Changing a minibinder against FGAM synthase

The target is phosphoribosylformylglycinamidine (FGAM) synthase from Bifidobacterium, possibly a single domain: MTEVVSDAPVNPWGLDLDDPFIALRLTAERLSLVRYVFVVQIEDGIATAGQRASLEYADAVLIGWPDEHAKGLDAPTDEDRRTIDEQIRLMEEYVDKFRTMEQDGDIDGMTDTLIRITERVARVRSIYQPKFLLPTFAEIRRVVQDEWDEDMGKIDSDTVMNDNGESGLAKDVQKAALDADEAGRGTDRASE

The starting binder has 63 residues: MEFRRMPFVEKLKVVARAYEEFDGDEEAMKRALRAAGGTERSAEFYIRIYFNRFGFNGFFRER

In silico complex, binder last:
Amino acid sequence: MTEVVSDAPVNPWGLDLDDPFIALRLTAERLSLVRYVFVVQIEDGIATAGQRASLEYADAVLIGWPDEHAKGLDAPTDEDRRTIDEQIRLMEEYVDKFRTMEQDGDIDGMTDTLIRITERVARVRSIYQPKFLLPTFAEIRRVVQDEWDEDMGKIDSDTVMNDNGESGLAKDVQKAALDADEAGRGTDRASE
Amino acid sequence: MEFRRMPFVEKLKVVARAYEEFDGDEEAMKRALRAAGGTERSAEFYIRIYFNRFGFNGFFRER
């Protein structure tokens, strides 16, 4: 039998225990930080539909976030506090995994873990705002896929139709670059 | 830029402009977002997110 749970600080973040809404704000801040790190990781690559959906789910949970001026919220009950504390503990475990995955360059793992972190934060928010209907990840994934499919269909069609004429502008720019730099620039262009 | 290609925050700014321009008429807003390059599903979704952000539709009208 360990004493870790009973000896752990009730307040692992050094929170003002007189503010019954502090967990709502701090979980949002935590998700915001993780989201920022995720955006940095995918900024230089081609975002997949799954990566975009992960990011948009975090945004949806954050964007509707009530500030401390959103009056009318009830303080959580003691049972709600226990649930909130467990969600925070789980969230922090996922945050630790996310940081390890970042160090390892595991973008797929980060993508899945961001979803799990977002789910924990959404759970906390739903306790404070049970009437606020947050979208599910499945809903967001569907919307993102729908947009992705529309763009891919349009891009494919435009590329085929324009290959002879309007892609000629892109070819002209590429040709001019090749003419100006006959050995090295092709490699630099490919690595960008 | 077409609506479906915008980042999340920029989409909500466009929805907010549509809200003000069409006085919150959801069907008019949806038509405007589709004309700006959104899909039917995407326009419906982001309009709902915008209203949730306001904390039920009446929140902004009373502020």

The target site combines acidic side chains, including E56, D146, E147 and D151, with nonpolar ones such as I63, F132, P135 and V143. All structures and binding outcomes here are computed, not measured. Each design is made from, and compared with, the best so far, called the parent.

Binder F8 rests against target E56, D59, A60 and I63, K11 forms salt bridges with target E56 and E147, and T39 and R41 both meet target D146. What would you anticipate from F8N/K11H/T39N/R41Q? A large predicted decline, with no reliable bound arrangement. Losing an aromatic ring and positive charge is a plausible cause, though the changes cannot be separated.

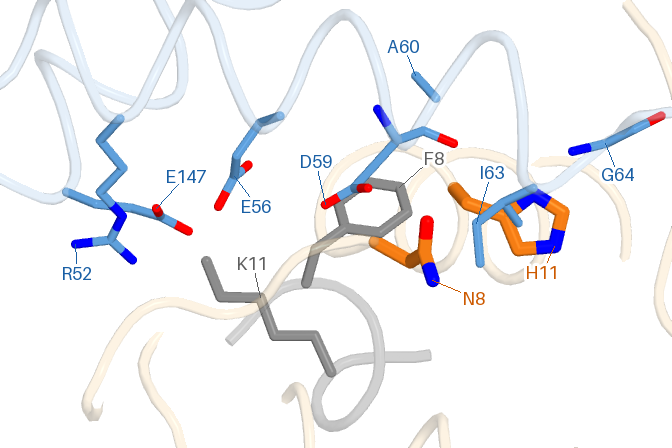
F8N/K11H on the parent's pose near target E56, I63 and E147, with old side chains gray, new ones orange and target residues blue. Only one of the repeated predictions is pictured each time, with dashes for its possible hydrogen bonds; the text follows the consensus of the predictions, so the two can differ.

Binder F54 has no steady contact with the target. Is F54E worth trying? Probably, since a gain in binding is predicted. The binder shifts and its N52 settles against target L133, but E54 finds no lasting partner, so its contacts do not explain the gain. This design becomes the parent.

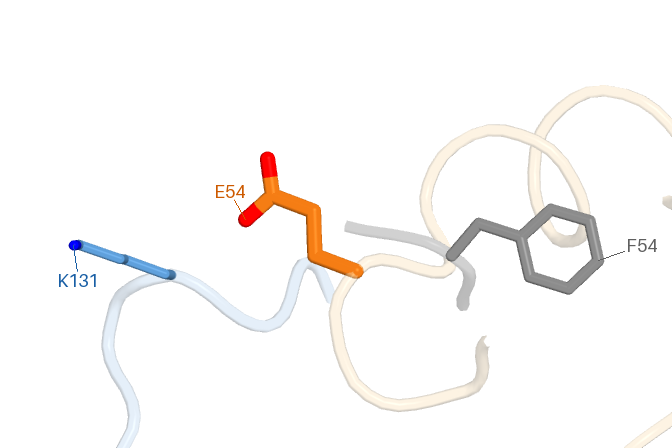
F54E near target K131, with the old binder laid onto the new pose.

Binder R4 pairs with target D151, T39 hydrogen-bonds to target D146, F45 covers target P135, I140 and V143, and E54 is unengaged. Could R4H/T39K/F45Y/E54Q weaken the interaction? Yes, it is expected to weaken greatly. The binder cannot be placed with confidence. A lost salt bridge or a hydroxyl on a nonpolar patch may contribute.

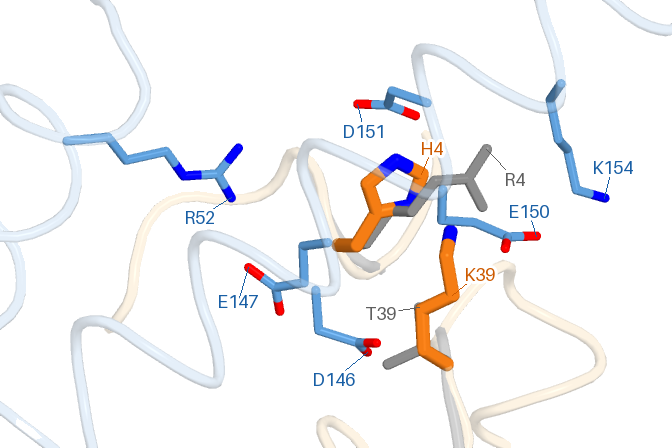
R4H/T39K on the parent's pose near target D146, E150 and D151.

Binder K11 bridges target E56 and E147. Is K11Y alone likely to reinforce the interaction? No, it is predicted to undermine it severely, leaving no dependable pose. Bulky, neutral tyrosine probably cannot replace a positive charge between two carboxylates.

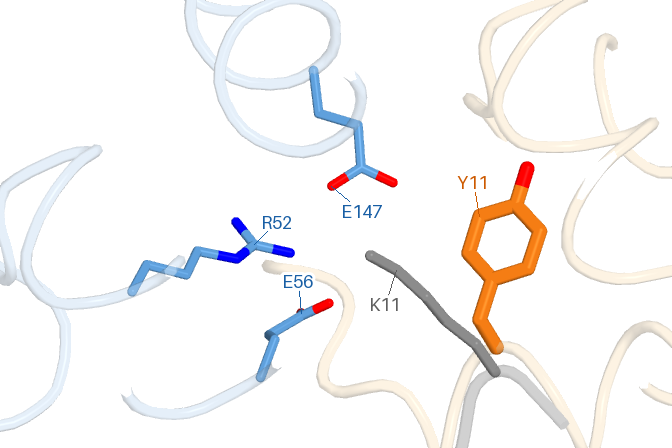
K11Y on the parent's pose near target R52, E56 and E147.

Binder R4 and R5 pair with target D151, R41 lies against target R142, V143 and D146, and G55 grazes target F132. Does R4F/R5Q/R41N/G55N gain or lose affinity? It loses heavily in the prediction, and no convincing complex emerges. Removing three arginines facing an acidic helix is the likely cost.

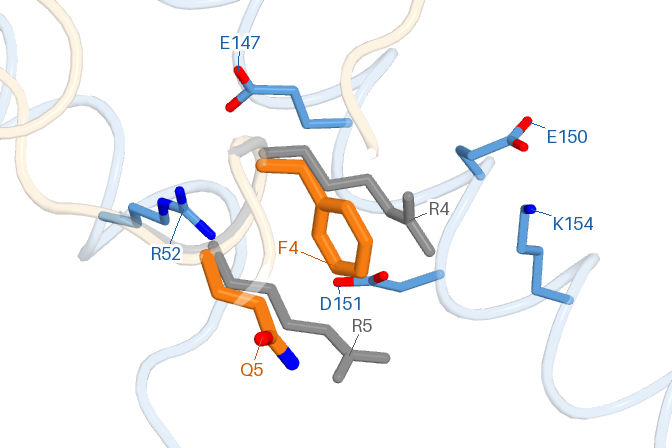
R4F/R5Q on the parent's pose near target E147, E150 and D151.

Binder M6 only brushes target E56. What would you expect of M6S? A decline in modelled binding. Serine brushes the same residue, but the binder moves and its R4 and R5 stop packing against target D151. Methionine may help position this loop.

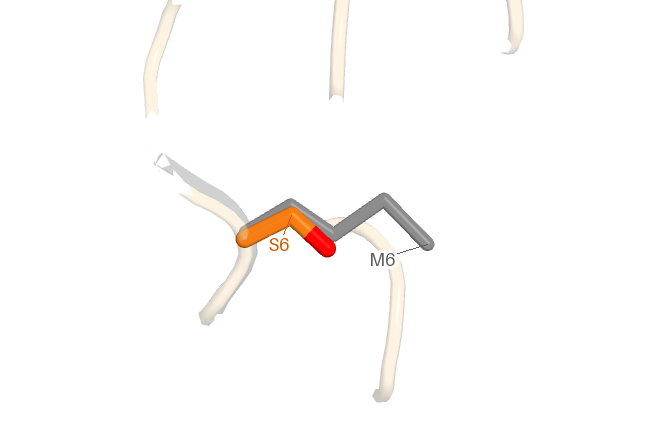
M6S, with the old binder laid onto the new pose.

Binder F59, in a loop, leans on target I63. Is F59V worthwhile? Not for binding, where essentially no change is expected. The pose shifts and valine just reaches target G64, suggesting that the ring is dispensable in this parent. F59 stays.

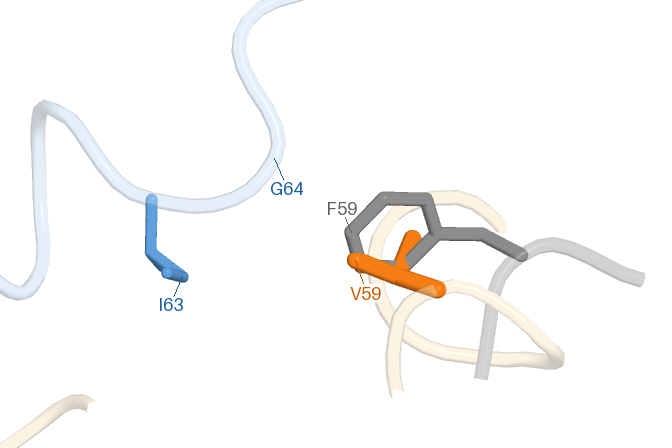
F59V beside target I63 and G64.

Binder F8, in the first helix, sits against target E56, D59, A60 and I63. Could F8W weaken the interaction? Yes, weaker binding is predicted. Tryptophan keeps target E56 and A60 but loses D59 and I63 as the binder shifts, so the larger ring probably fits less well.

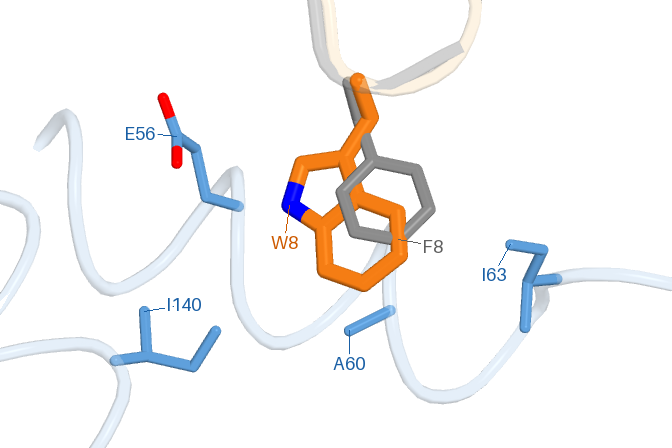
F8W near target E56, A60 and I63, with the old binder laid onto the new pose.

Binder E2 lies near the like-charged target D151, S42 hydrogen-bonds to target E147, F45 covers target P135, I140 and V143, and G55 skims target F132. Is E2P/S42A/F45L/G55Y likely to reinforce the interaction? Yes, the predicted gain is large, and this becomes the parent. Y55 packs against target K131 and F132, L45 keeps target P135 and V143, A42 makes only light contact and P2 has no steady partner. In the shifted pose, target D146 trades a hydrogen bond with binder T39 for a salt bridge with binder R41. Added aromatic packing and reduced repulsion may both help, but no change is isolated.

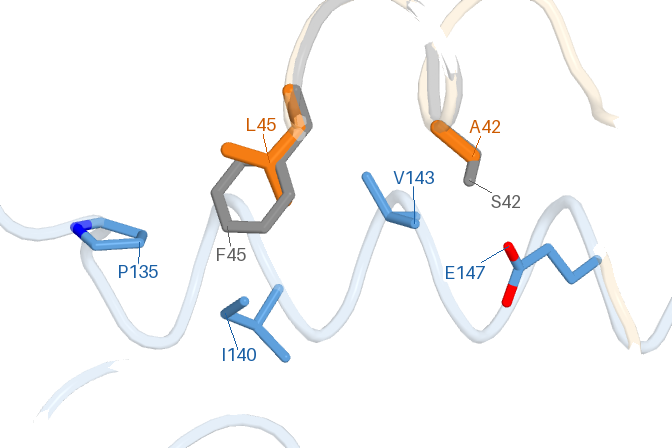
F45L/S42A near target P135, V143 and E147, with the old binder laid onto the new pose.

Binder F3 has no lasting target contact, and A36 just reaches target A177. Does F3N/A36Y gain or lose affinity? Predicted affinity falls sharply, with no trustworthy pose. Tyrosine may crowd the target helix, or F3 may support the binder's own structure.

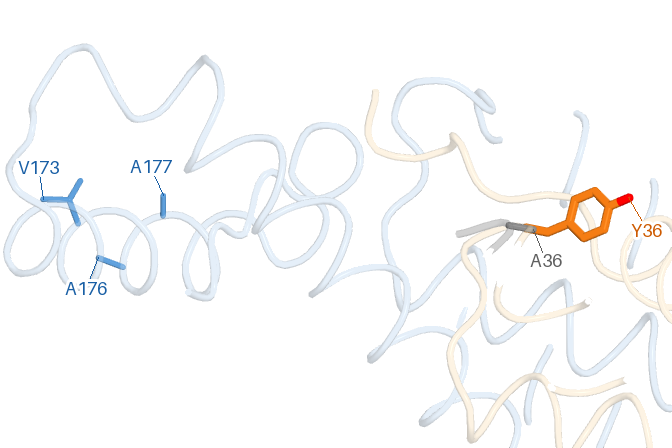
A36Y beside target V173, A176 and A177.

Binder A32, in the second helix, has no steady target partner. What would you anticipate from A32L? A decline in computed binding. Leucine finds no partner either, so the contacts leave this unexplained.

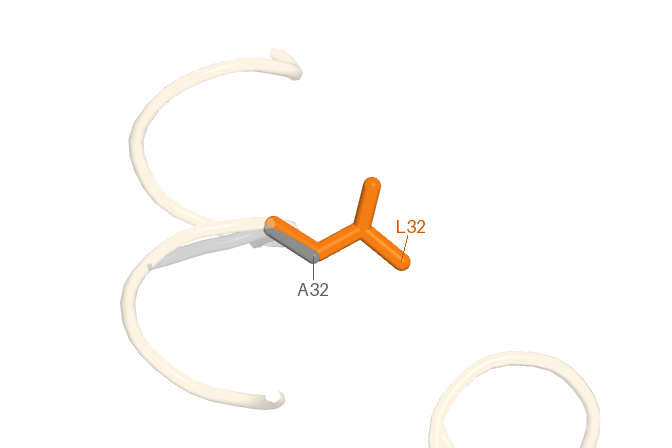
A32L, with the old binder laid onto the new pose.

Binder G37 lies in a loop without consistently touching the target. Is G37Y worth making? Probably not, as binding is predicted to fall steeply. No reliable complex results. The loop may need glycine's backbone freedom, or there may be no room for a ring.

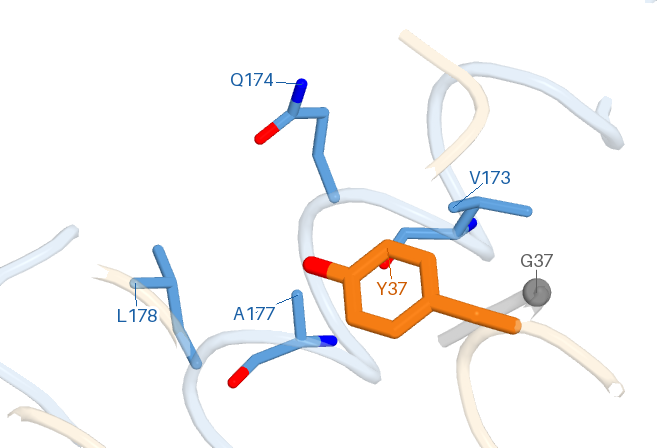
G37Y on the parent's pose near target V173, Q174, A177 and L178.

Binder A42 lightly touches target V143 and E147, while N52 rests on target F132. Could A42S/N52R weaken the interaction? Yes, by a large predicted margin. Serine regains its hydrogen bond to target E147 and arginine reaches target F132 and L134, yet the binder shifts and its F56 and F59 leave target I63. The new contacts apparently fail to repay the disturbance, and either change could be responsible.

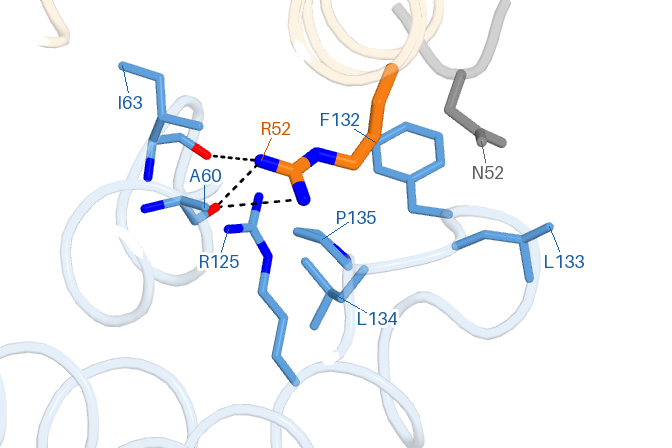
N52R near target R125, F132 and L134.

Binder R31 makes no steady target contact, and I49 sits on target P135. Is R31Y/I49L likely to reinforce the interaction? Yes, stronger binding is predicted, and both changes carry forward. With a shift in pose, L49 spans target F132 and P135, while Y31 remains unengaged. Leucine's shape may suit this nonpolar patch better, though Y31 could help indirectly.

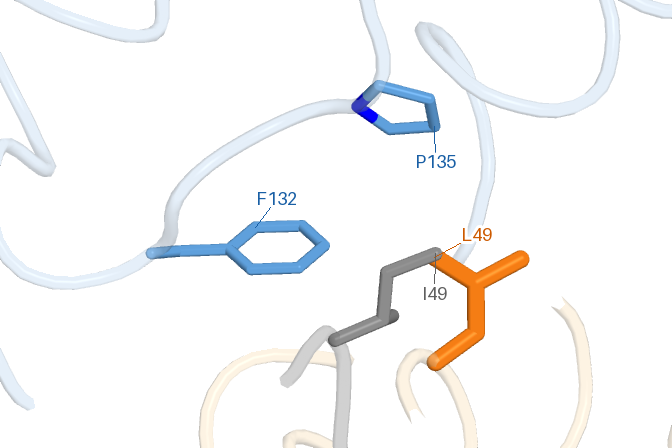
I49L beside target F132 and P135.

Binder R5 pairs with target D151, Y46 hydrogen-bonds to target E56, L49 contacts target F132 and P135, and E21 has no steady partner. Does R5V/E21D/Y46R/L49M gain or lose affinity? A large loss is predicted, and the bound arrangement is uncertain. Disturbing three parts of the interface together is a likely cause.

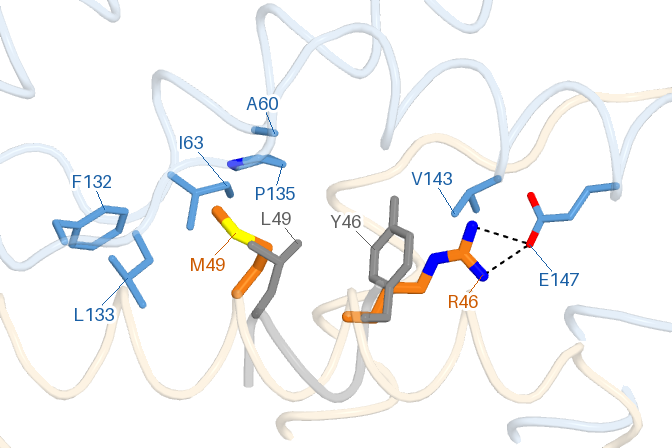
L49M/Y46R near target I63, F132, P135 and E147.

Binder Y55 packs against target K131 and F132 and has a backbone hydrogen bond with target Q129. What would you expect of Y55M? A large predicted decline. Methionine holds none of these contacts. The shifted binder picks up others at target A60, L133 and I140, but its R41, F56 and N57 lose contacts with target V143, I63 and G64, respectively. Tyrosine probably anchors the pose at this target loop.

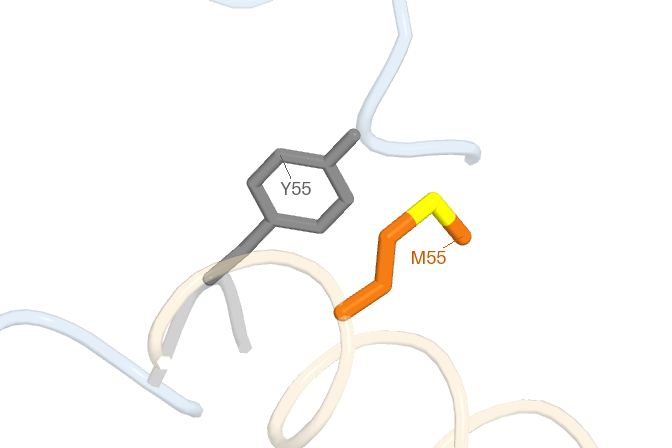
Y55M, with the old binder laid onto the new pose.

The best design overall, predicted to bind far better than the start, carries E2P/R31Y/S42A/F45L/I49L/F54E/G55Y: MPFRRMPFVEKLKVVARAYEEFDGDEEAMKYALRAAGGTERAAELYIRLYFNREYFNGFFRER

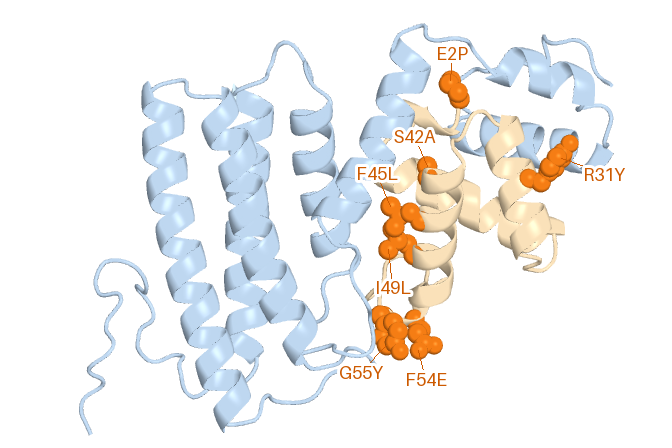
The whole final complex, with the target pale blue, the binder pale orange and side chains that differ from the start as orange spheres.

The predictions favor a binder that meets the target's acids with positive charge: lysine at 11 for target E56 and E147, arginines at 4 and 5 for target D151, and arginine at 41 for target D146. Of these, only K11 is tested alone. Binder Y46 adds a hydrogen bond to target E56, and the untested R48 pairs with target E139.

They also favor well-fitted packing: phenylalanine at 8 against target A60 and I63, and tyrosine at 55 against target K131 and F132. Leucines at 45 and 49 around target P135, and alanine at 42, have support only from combined changes. The predictions argue against stripping the binder's interface charges, replacing M6 with serine, or adding bulk at 8, 32, 37 and possibly 36. Extra contacts are not enough when the binder gives up its packing on target I63 to make them.